The binder covers a surface built around a helix near the C-terminus of its target, a peptidoglycan binding-like domain-containing protein from Streptomyces. The helix displays several aromatic side chains and runs into a tail of small polar and hydrophobic residues, with an N-terminal loop alongside. The binder is an antibody Fv. Every structure and every effect on binding described here is calculated, and none is measured.

Target sequence: MLTGGTLVAALVLAGAPALATPQHSAAQPVRAVTHGSVDVCNFTKSRPTLKLGSSGSAVRQAQCYLNHSLTGRDLAVDGQFGPVTQQATLRFQQCAGIGVDGVVAAQTWSFLVFWGNSTAFVC

Starting Fv: VH: EVQLQQSGPELEKPGASVKISCMASGYTSIISLTNWVKQSNGKSLEWIGNILPSGGTTRYNQKFKDKATLTVDKSSSTAYMQLKSLTSEDSAVYYCAREEYSDSPIYGMEYWGQGTSVTVSS VL: DIVMTQSPATLSVTPGDRVSLSCRASQSIDSRLHWYQQKSHESPRLLIKYTSNSGIPSRFSGSGSGSDFTLSINSVEPEDVGVYYCQNAYGVEVTFGSGTKLEIK

Modelled complex:
Amino acid sequence: MLTGGTLVAALVLAGAPALATPQHSAAQPVRAVTHGSVDVCNFTKSRPTLKLGSSGSAVRQAQCYLNHSLTGRDLAVDGQFGPVTQQATLRFQQCAGIGVDGVVAAQTWSFLVFWGNSTAFVC
Amino acid sequence: EVQLQQSGPELEKPGASVKISCMASGYTSIISLTNWVKQSNGKSLEWIGNILPSGGTTRYNQKFKDKATLTVDKSSSTAYMQLKSLTSEDSAVYYCAREEYSDSPIYGMEYWGQGTSVTVSS
Amino acid sequence: DIVMTQSPATLSVTPGDRVSLSCRASQSIDSRLHWYQQKSHESPRLLIKYTSNSGIPSRFSGSGSGSDFTLSINSVEPEDVGVYYCQNAYGVEVTFGSGTKLEIK
């Protein structure tokens, strides 16, 4: 095991490749949680301003983040920014301690991305 | 990459207070969440609370609400936890752990300090 | 409060064994569960986020949803000795399981 530096660490290790896997992370991907997107929500990367009456993939994205950020929240991810989505946005903004206006603009988008992917819900 | 450096070991008497620091260095984000975790002699990890990214708003595990006070000094990128009215049950290793907003959001308590040992003598 | 229950408390194995560590939540947490590894004299390390975590040896895998979760190691190596904690990521408060100690016979 000591093949000193193992010399060519890559090779020496006892014929079995398993011993001291030298460049571990680059060689073997994590299997169970799979690779793919690290973001839990994958409808769009677009970040337009959303408000009551907005529709489309960006609304789906925001609804998905809201569902991952708020306890007891189960929005239909339907791409329609209606009153229920607006109320969820207001609750999110209030709990996150940011501007409370029911509008998803730059600040709210950044906090939605963070909290949607966080270890814990914002509230 | 973010690195977290905690203050050194503390030895205190019952009834005293201690303040543990956790300084972040390296690439840091505008939006980050600092958590504090207690570990008693290799036992289960207990979450104490965190400080929200938007300002200094804190959340506490109800068990620690009257024990711990969390604060942050933005100018030095340092988070603090004060433990008051120490008893032998507060003897433990305390960790800070941070979540950071990033371009590749692998969020979770990804960054951990080295731990601060607190010993409350009898 | 969501209680996380891990079993077994200690698992003694031989290198090369395939092992499974169980974590059960007291209510459904969907797939919002993380696993941490803590080796002796080290800080905990995030091992698996329910979506992904690069840099983790491929022999580690997580599975489950709802309330029952499993961390699997398909061929244990001596360097895997340590304590493994599951962590609930559903809700405002963070809770950890009591841990499973993995040791080599």

Numbering runs sequentially along each chain. Binder residues are marked VH or VL, and unmarked residues belong to the target. At the start, VH covers Phe111, Phe114 and Trp115 on the helix, while VL holds the tail around Thr119 and Phe121. Each mutant is compared with its parent, the best design so far.

With VH Pro53→Thr/Ser54→Tyr, predicted binding is essentially unchanged. In CDR-H2, the threonine gives up the proline's packing against Phe114 and Trp115, and the tyrosine trades a hydrogen bond to the Ala96 backbone for one to Gln107. The Fv shifts and picks up His35, so gains may offset losses. The parent stays.

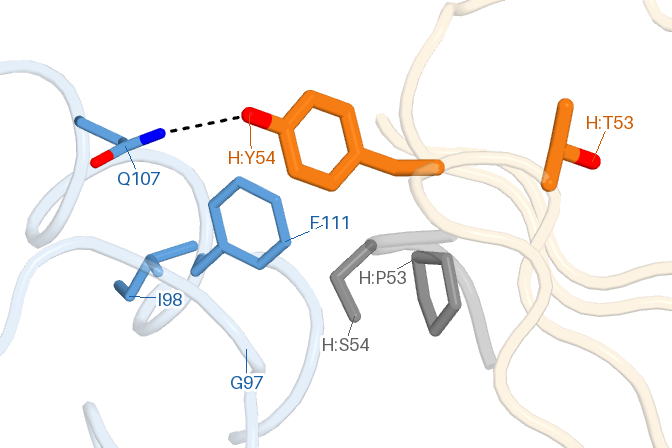
VH Pro53→Thr/Ser54→Tyr near Gln107 and Phe111, with old side chains gray, new ones orange and target residues blue. The close-ups each come from a single predicted structure, whose polar contacts are dashed; the description keeps to bonds found in a majority of the models.

VL Tyr50→Phe is predicted to be helpful and is carried forward. This CDR-L2 tyrosine rests against Val40, whereas the phenylalanine has no persistent contact in the adjusted pose. The contacts do not explain the gain, though a ring without a hydroxyl may be cheaper to shield from water.

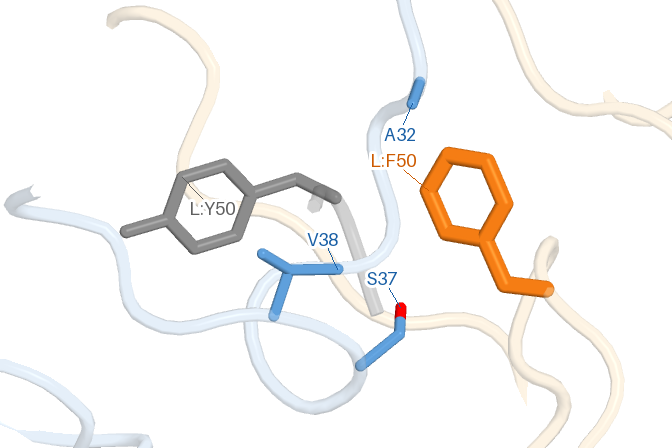
VL Tyr50→Phe with Ala32, Ser37 and Val38.

VL Arg32→Leu falls far behind in the prediction and is discarded. The CDR-L1 arginine hydrogen-bonds to His68 and to the backbones of His68 and Ser118, and lies against Phe121. With leucine, no reliable pose emerges. Leucine's side chain cannot donate hydrogen bonds, which suggests that the guanidinium group anchors this region.

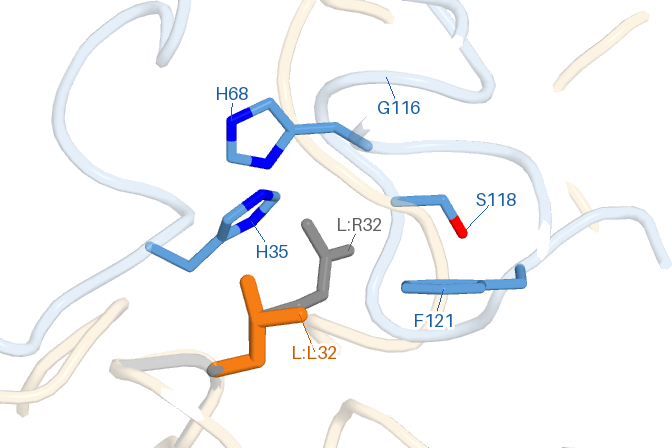
VL Arg32→Leu on the parent's pose, with His68, Ser118 and Phe121.

For VL Val92→Pro, predicted binding is sharply reduced, and the parent stands. The CDR-L3 valine nestles against Phe121 and Cys123, but proline only grazes Thr71 and Phe121. The adjacent VL Gly91 also loses its backbone hydrogen bond with Phe121, so the rigid ring probably disturbs the loop's pairing with the tail.

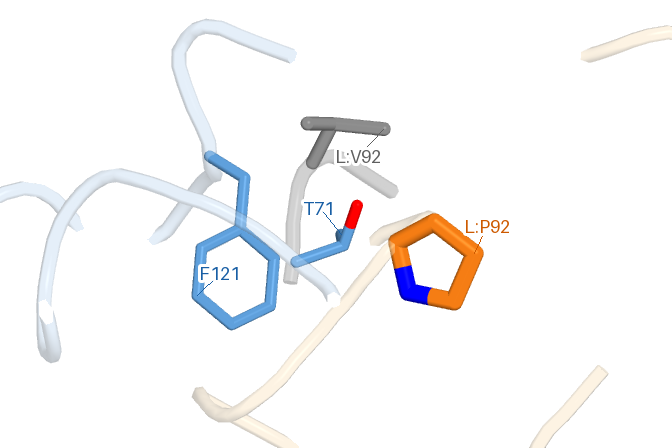
VL Val92→Pro with Thr71 and Phe121.

VH Ser54→Tyr/Tyr107→Arg comes out behind in the prediction and is dropped. The new tyrosine again exchanges the Ala96 bond for Gln107. In CDR-H3, the arginine keeps Phe114 and Asn117, adding a backbone bond to the latter, but lacks the old ring's contact with Val113. Losing an aromatic face on the helix is a plausible cost, although the pair does not isolate it.

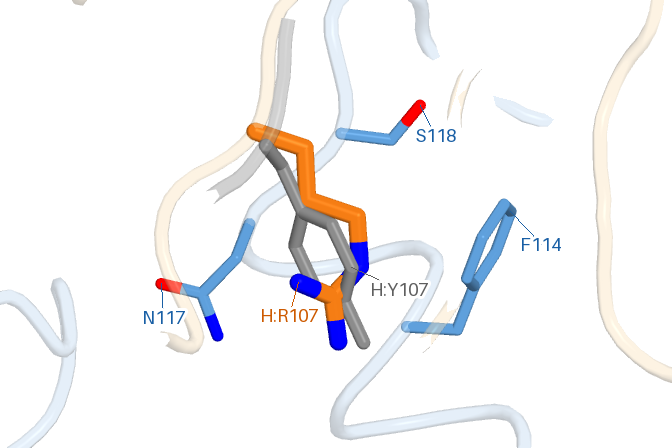
VH Tyr107→Arg with Phe114, Asn117 and Ser118.

Predicted binding is improved by VH Ile106→Pro, which joins the parent. The isoleucine touches Ser37, while proline also reaches Val38 and Asn117. Its neighbours gain backbone hydrogen bonds, VH Pro105 with Val38 and VH Tyr107 with Asn117, though VL Arg32 loses one bond to His68. Proline may hold CDR-H3 in a shape that fits between the N-terminal loop and the end of the helix.

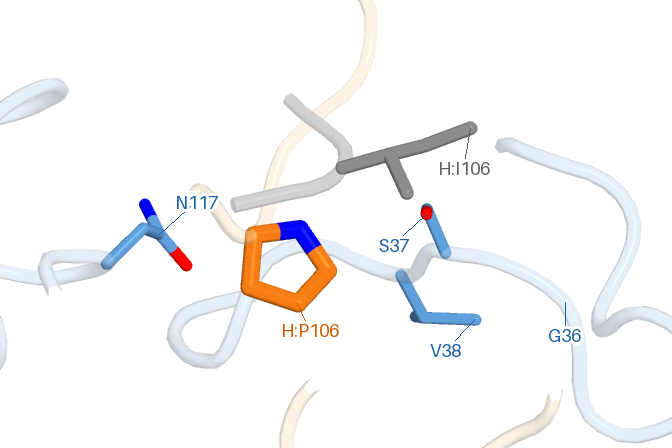
VH Ile106→Pro with Ser37, Val38 and Asn117.

VL Val92→Ile is predicted to be harmless but offers no advantage, so valine stays. Isoleucine keeps Cys123 and contacts Thr71 in place of Phe121. Another branched hydrophobic residue apparently serves here, leaving intact the backbone pairing that proline disrupts.

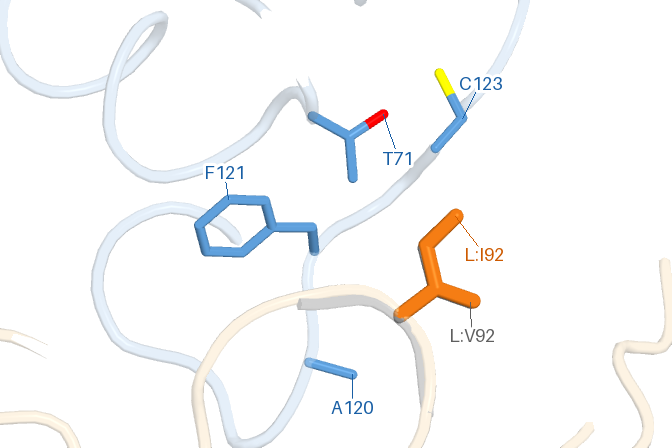
VL Val92→Ile with Thr71, Phe121 and Cys123.

VH Tyr101→Phe/VL Arg32→Asp is predicted to be very harmful and is not kept. In the parent, the tyrosine covers Val113 and Phe114, and the arginine bonds to the backbones of His68, Gly116 and Ser118. The mutant has no dependable placement. Aspartate, short and negative, is ill suited to backbone carbonyls and is the likelier cause, given the leucine result. The phenylalanine's own effect remains unknown.

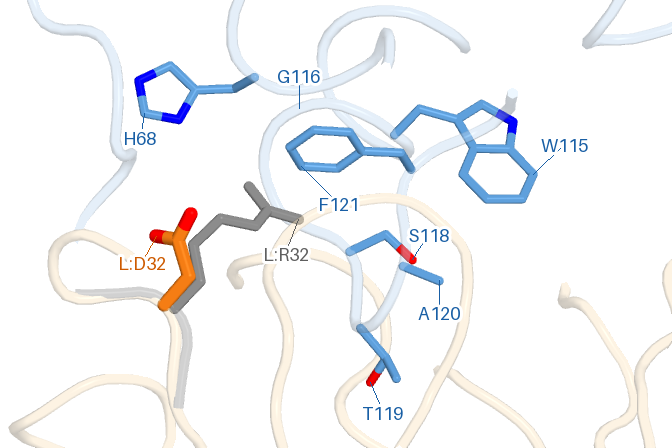
VL Arg32→Asp on the parent's pose, with His68, Gly116 and Ser118.

VH Ser54→Tyr/VL Asn53→Glu finishes level with the parent in the prediction and is not adopted. The tyrosine lies against Ile98 and Phe111 and bonds to Gln107, replacing the serine's Ala96 bond. The glutamate, like the asparagine, merely brushes the N-terminal loop. None of the three pairings shows a net benefit from the larger VH residue.

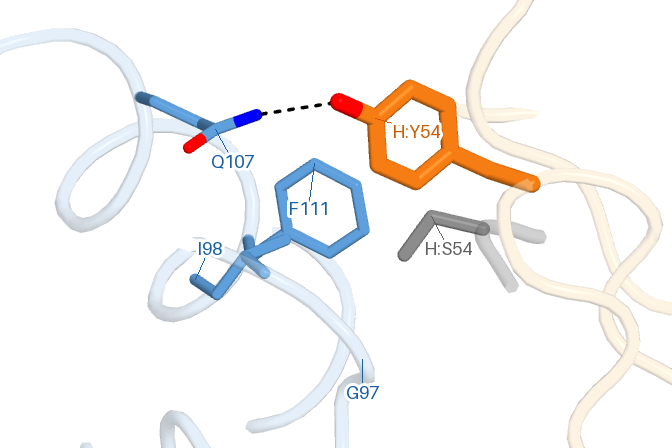
VH Ser54→Tyr with Ile98, Gln107 and Phe111.

With VL Ala89→Asn, predicted binding is greatly reduced, and alanine is retained. The CDR-L3 alanine simply sits against Thr119, whereas asparagine hydrogen-bonds to Thr119 and the Ala120 backbone. Yet the Fv moves, and VH Arg59, VL Arg32 and VL Phe50 lose contacts with Val122, Gly116 and Asn117, respectively. The larger side chain seems to buy local bonds at the expense of the wider fit.

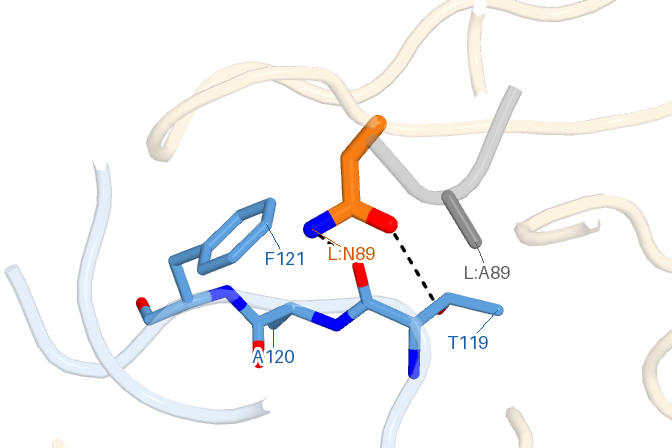
VL Ala89→Asn with Thr119, Ala120 and Phe121.

VH Pro53→His/VL Asn53→Asp comes out ahead in the prediction and becomes the parent. The proline had touched Phe111 and the asparagine had skimmed the N-terminal loop, but neither replacement makes a lasting contact. As the Fv resettles, VH Leu52 meets Phe111 and VL His34 bonds to Thr119, while backbone bonds to Ala96 and Phe121 from VH disappear. The benefit appears indirect and cannot be assigned to either mutation.

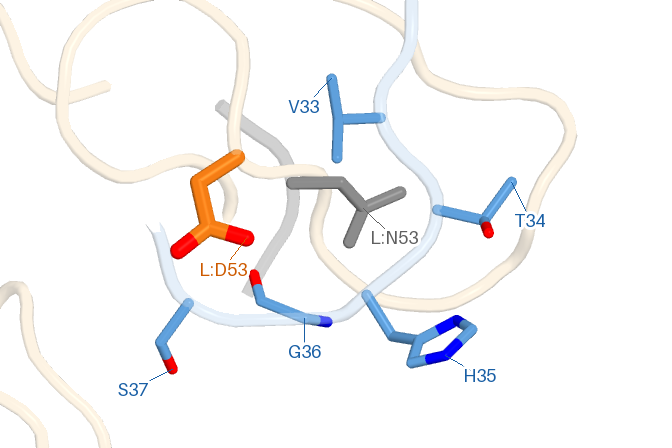
VL Asn53→Asp beside the loop from Val33 to Ser37.

VH Ile31→Thr/VL Ser54→Thr trails far behind in the prediction and is set aside. In CDR-H1, threonine keeps Phe111 and Phe114 but loses Ser110, and the VL threonine loses the serine's contact with Val33. VL His34 and VL Gln87 both release Thr119. A smaller, more polar residue may cover the aromatic patch poorly, but either mutation could be responsible.

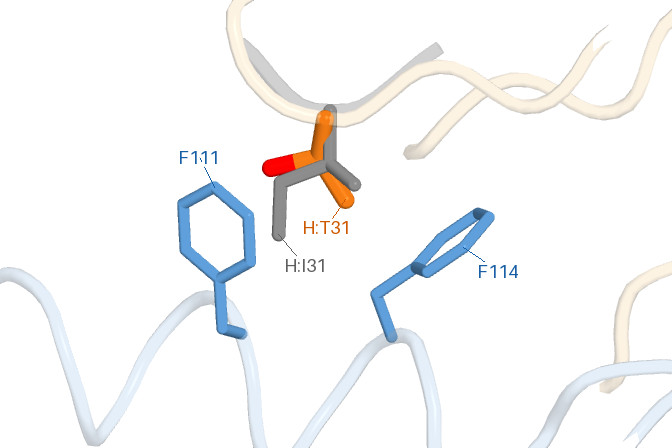
VH Ile31→Thr with Phe111 and Phe114.

The prediction for VH Tyr107→Glu/VL Val92→Ser is strongly harmful, so the parent is kept. Glutamate abandons Phe114 and Asn117, barely reaching the N-terminal loop, and serine loses the valine's hold on Phe121 and Cys123. The same two VL bonds to Thr119 vanish. Both mutations put polar groups where hydrophobic surfaces had met, and their costs cannot be separated.

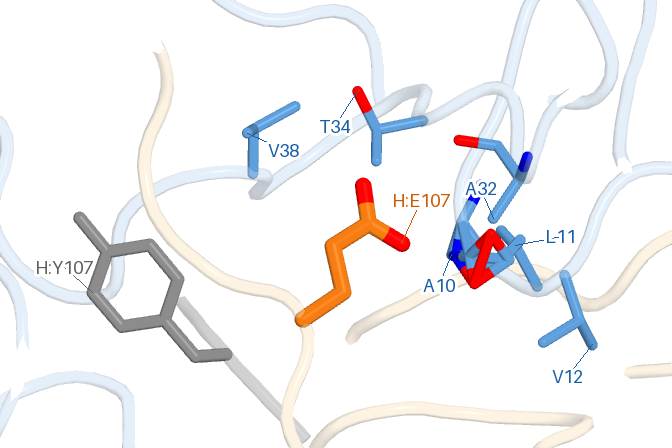
VH Tyr107→Glu with Ala32, Thr34 and Val38.

VH Ile30→Thr leaves predicted binding unchanged and is not carried forward. The isoleucine makes only glancing contact with Ser110, and threonine has no steady partner. This CDR-H1 position probably tolerates the change because it lies at the rim.

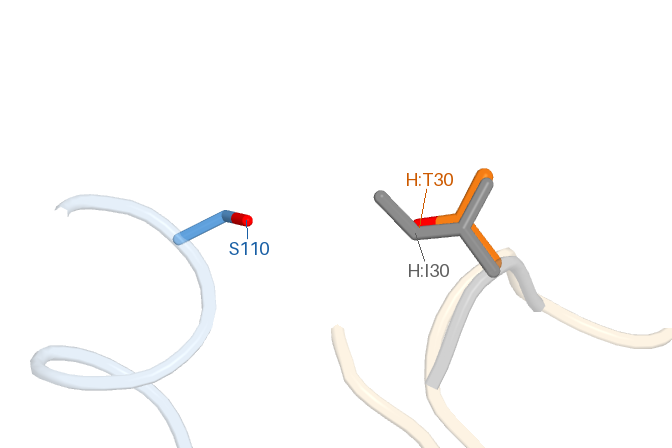
VH Ile30→Thr with Ser110.

Predicted binding is reduced for VL Ser52→Asn/Gly91→Asp, and the parent remains. Neither residue at VL 52 engages the target steadily. The aspartate loses the glycine's backbone bond with Phe121 and only brushes that residue and Thr71. This points to the glycine as the more important loss, without proving it.

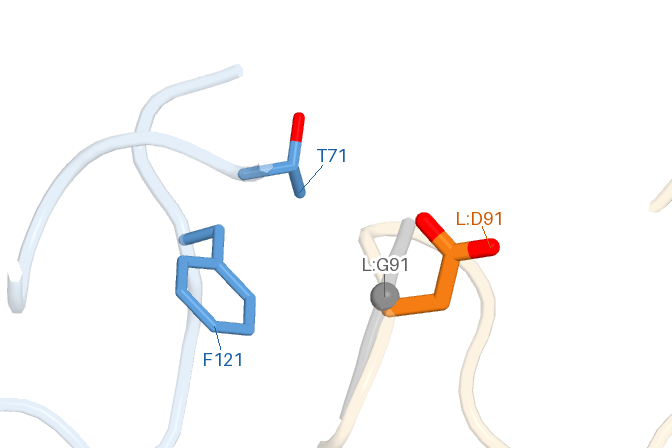
VL Gly91→Asp with Thr71 and Phe121.

VH Tyr107→Ser is predicted to be harmful and is rejected. Serine bonds to the Gly36 backbone but forfeits the tyrosine's contacts with Phe114 and Asn117, and the two VL bonds to Thr119 are lost as well. This single mutation supports the inference from the arginine and glutamate mutants that an aromatic ring suits the position.

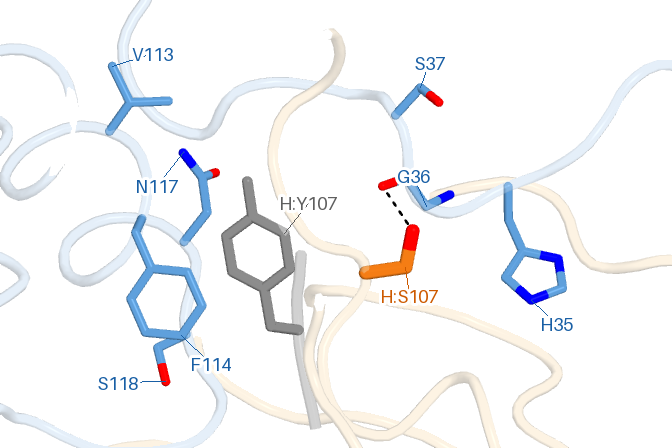
VH Tyr107→Ser with Gly36, Phe114 and Asn117.

The best design combines VH Pro53→His/Ile106→Pro with VL Tyr50→Phe/Asn53→Asp. Its predicted binding is greatly improved over the start, and its interface is modelled with confidence.

Final Fv: VH: EVQLQQSGPELEKPGASVKISCMASGYTSIISLTNWVKQSNGKSLEWIGNILHSGGTTRYNQKFKDKATLTVDKSSSTAYMQLKSLTSEDSAVYYCAREEYSDSPPYGMEYWGQGTSVTVSS VL: DIVMTQSPATLSVTPGDRVSLSCRASQSIDSRLHWYQQKSHESPRLLIKFTSDSGIPSRFSGSGSGSDFTLSINSVEPEDVGVYYCQNAYGVEVTFGSGTKLEIK

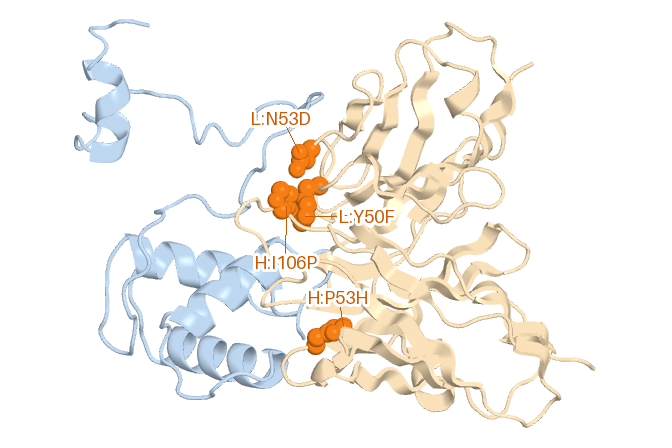
The final complex, with the target pale blue, the binder pale orange and side chains that differ from the start as orange spheres.

On the helix, the predictions favor hydrophobic cover for Phe111, Phe114 and Trp115, supplied by VH Ile31, Leu33, Leu52, Tyr101 and Tyr107. Of these, only VH 107 is tested alone, and tyrosine outperforms serine there. Beside the N-terminal loop, they favor proline at VH 106 and phenylalanine at VL 50.

Along the tail, they favor a long hydrogen-bond donor, VL Arg32, for the Gly116 and Ser118 backbone, and a small residue at VL 89 against Thr119, whose polar partners include VH Glu99, VL His34 and VL Gln87. Phe121 and Cys123 are best served by valine or isoleucine at VL 92 and, probably, glycine at VL 91. The predictions argue against replacing the arginine, putting proline at VL 92, making the hydrophobic contacts polar, or adding a hydrogen bond that displaces the rest of the interface.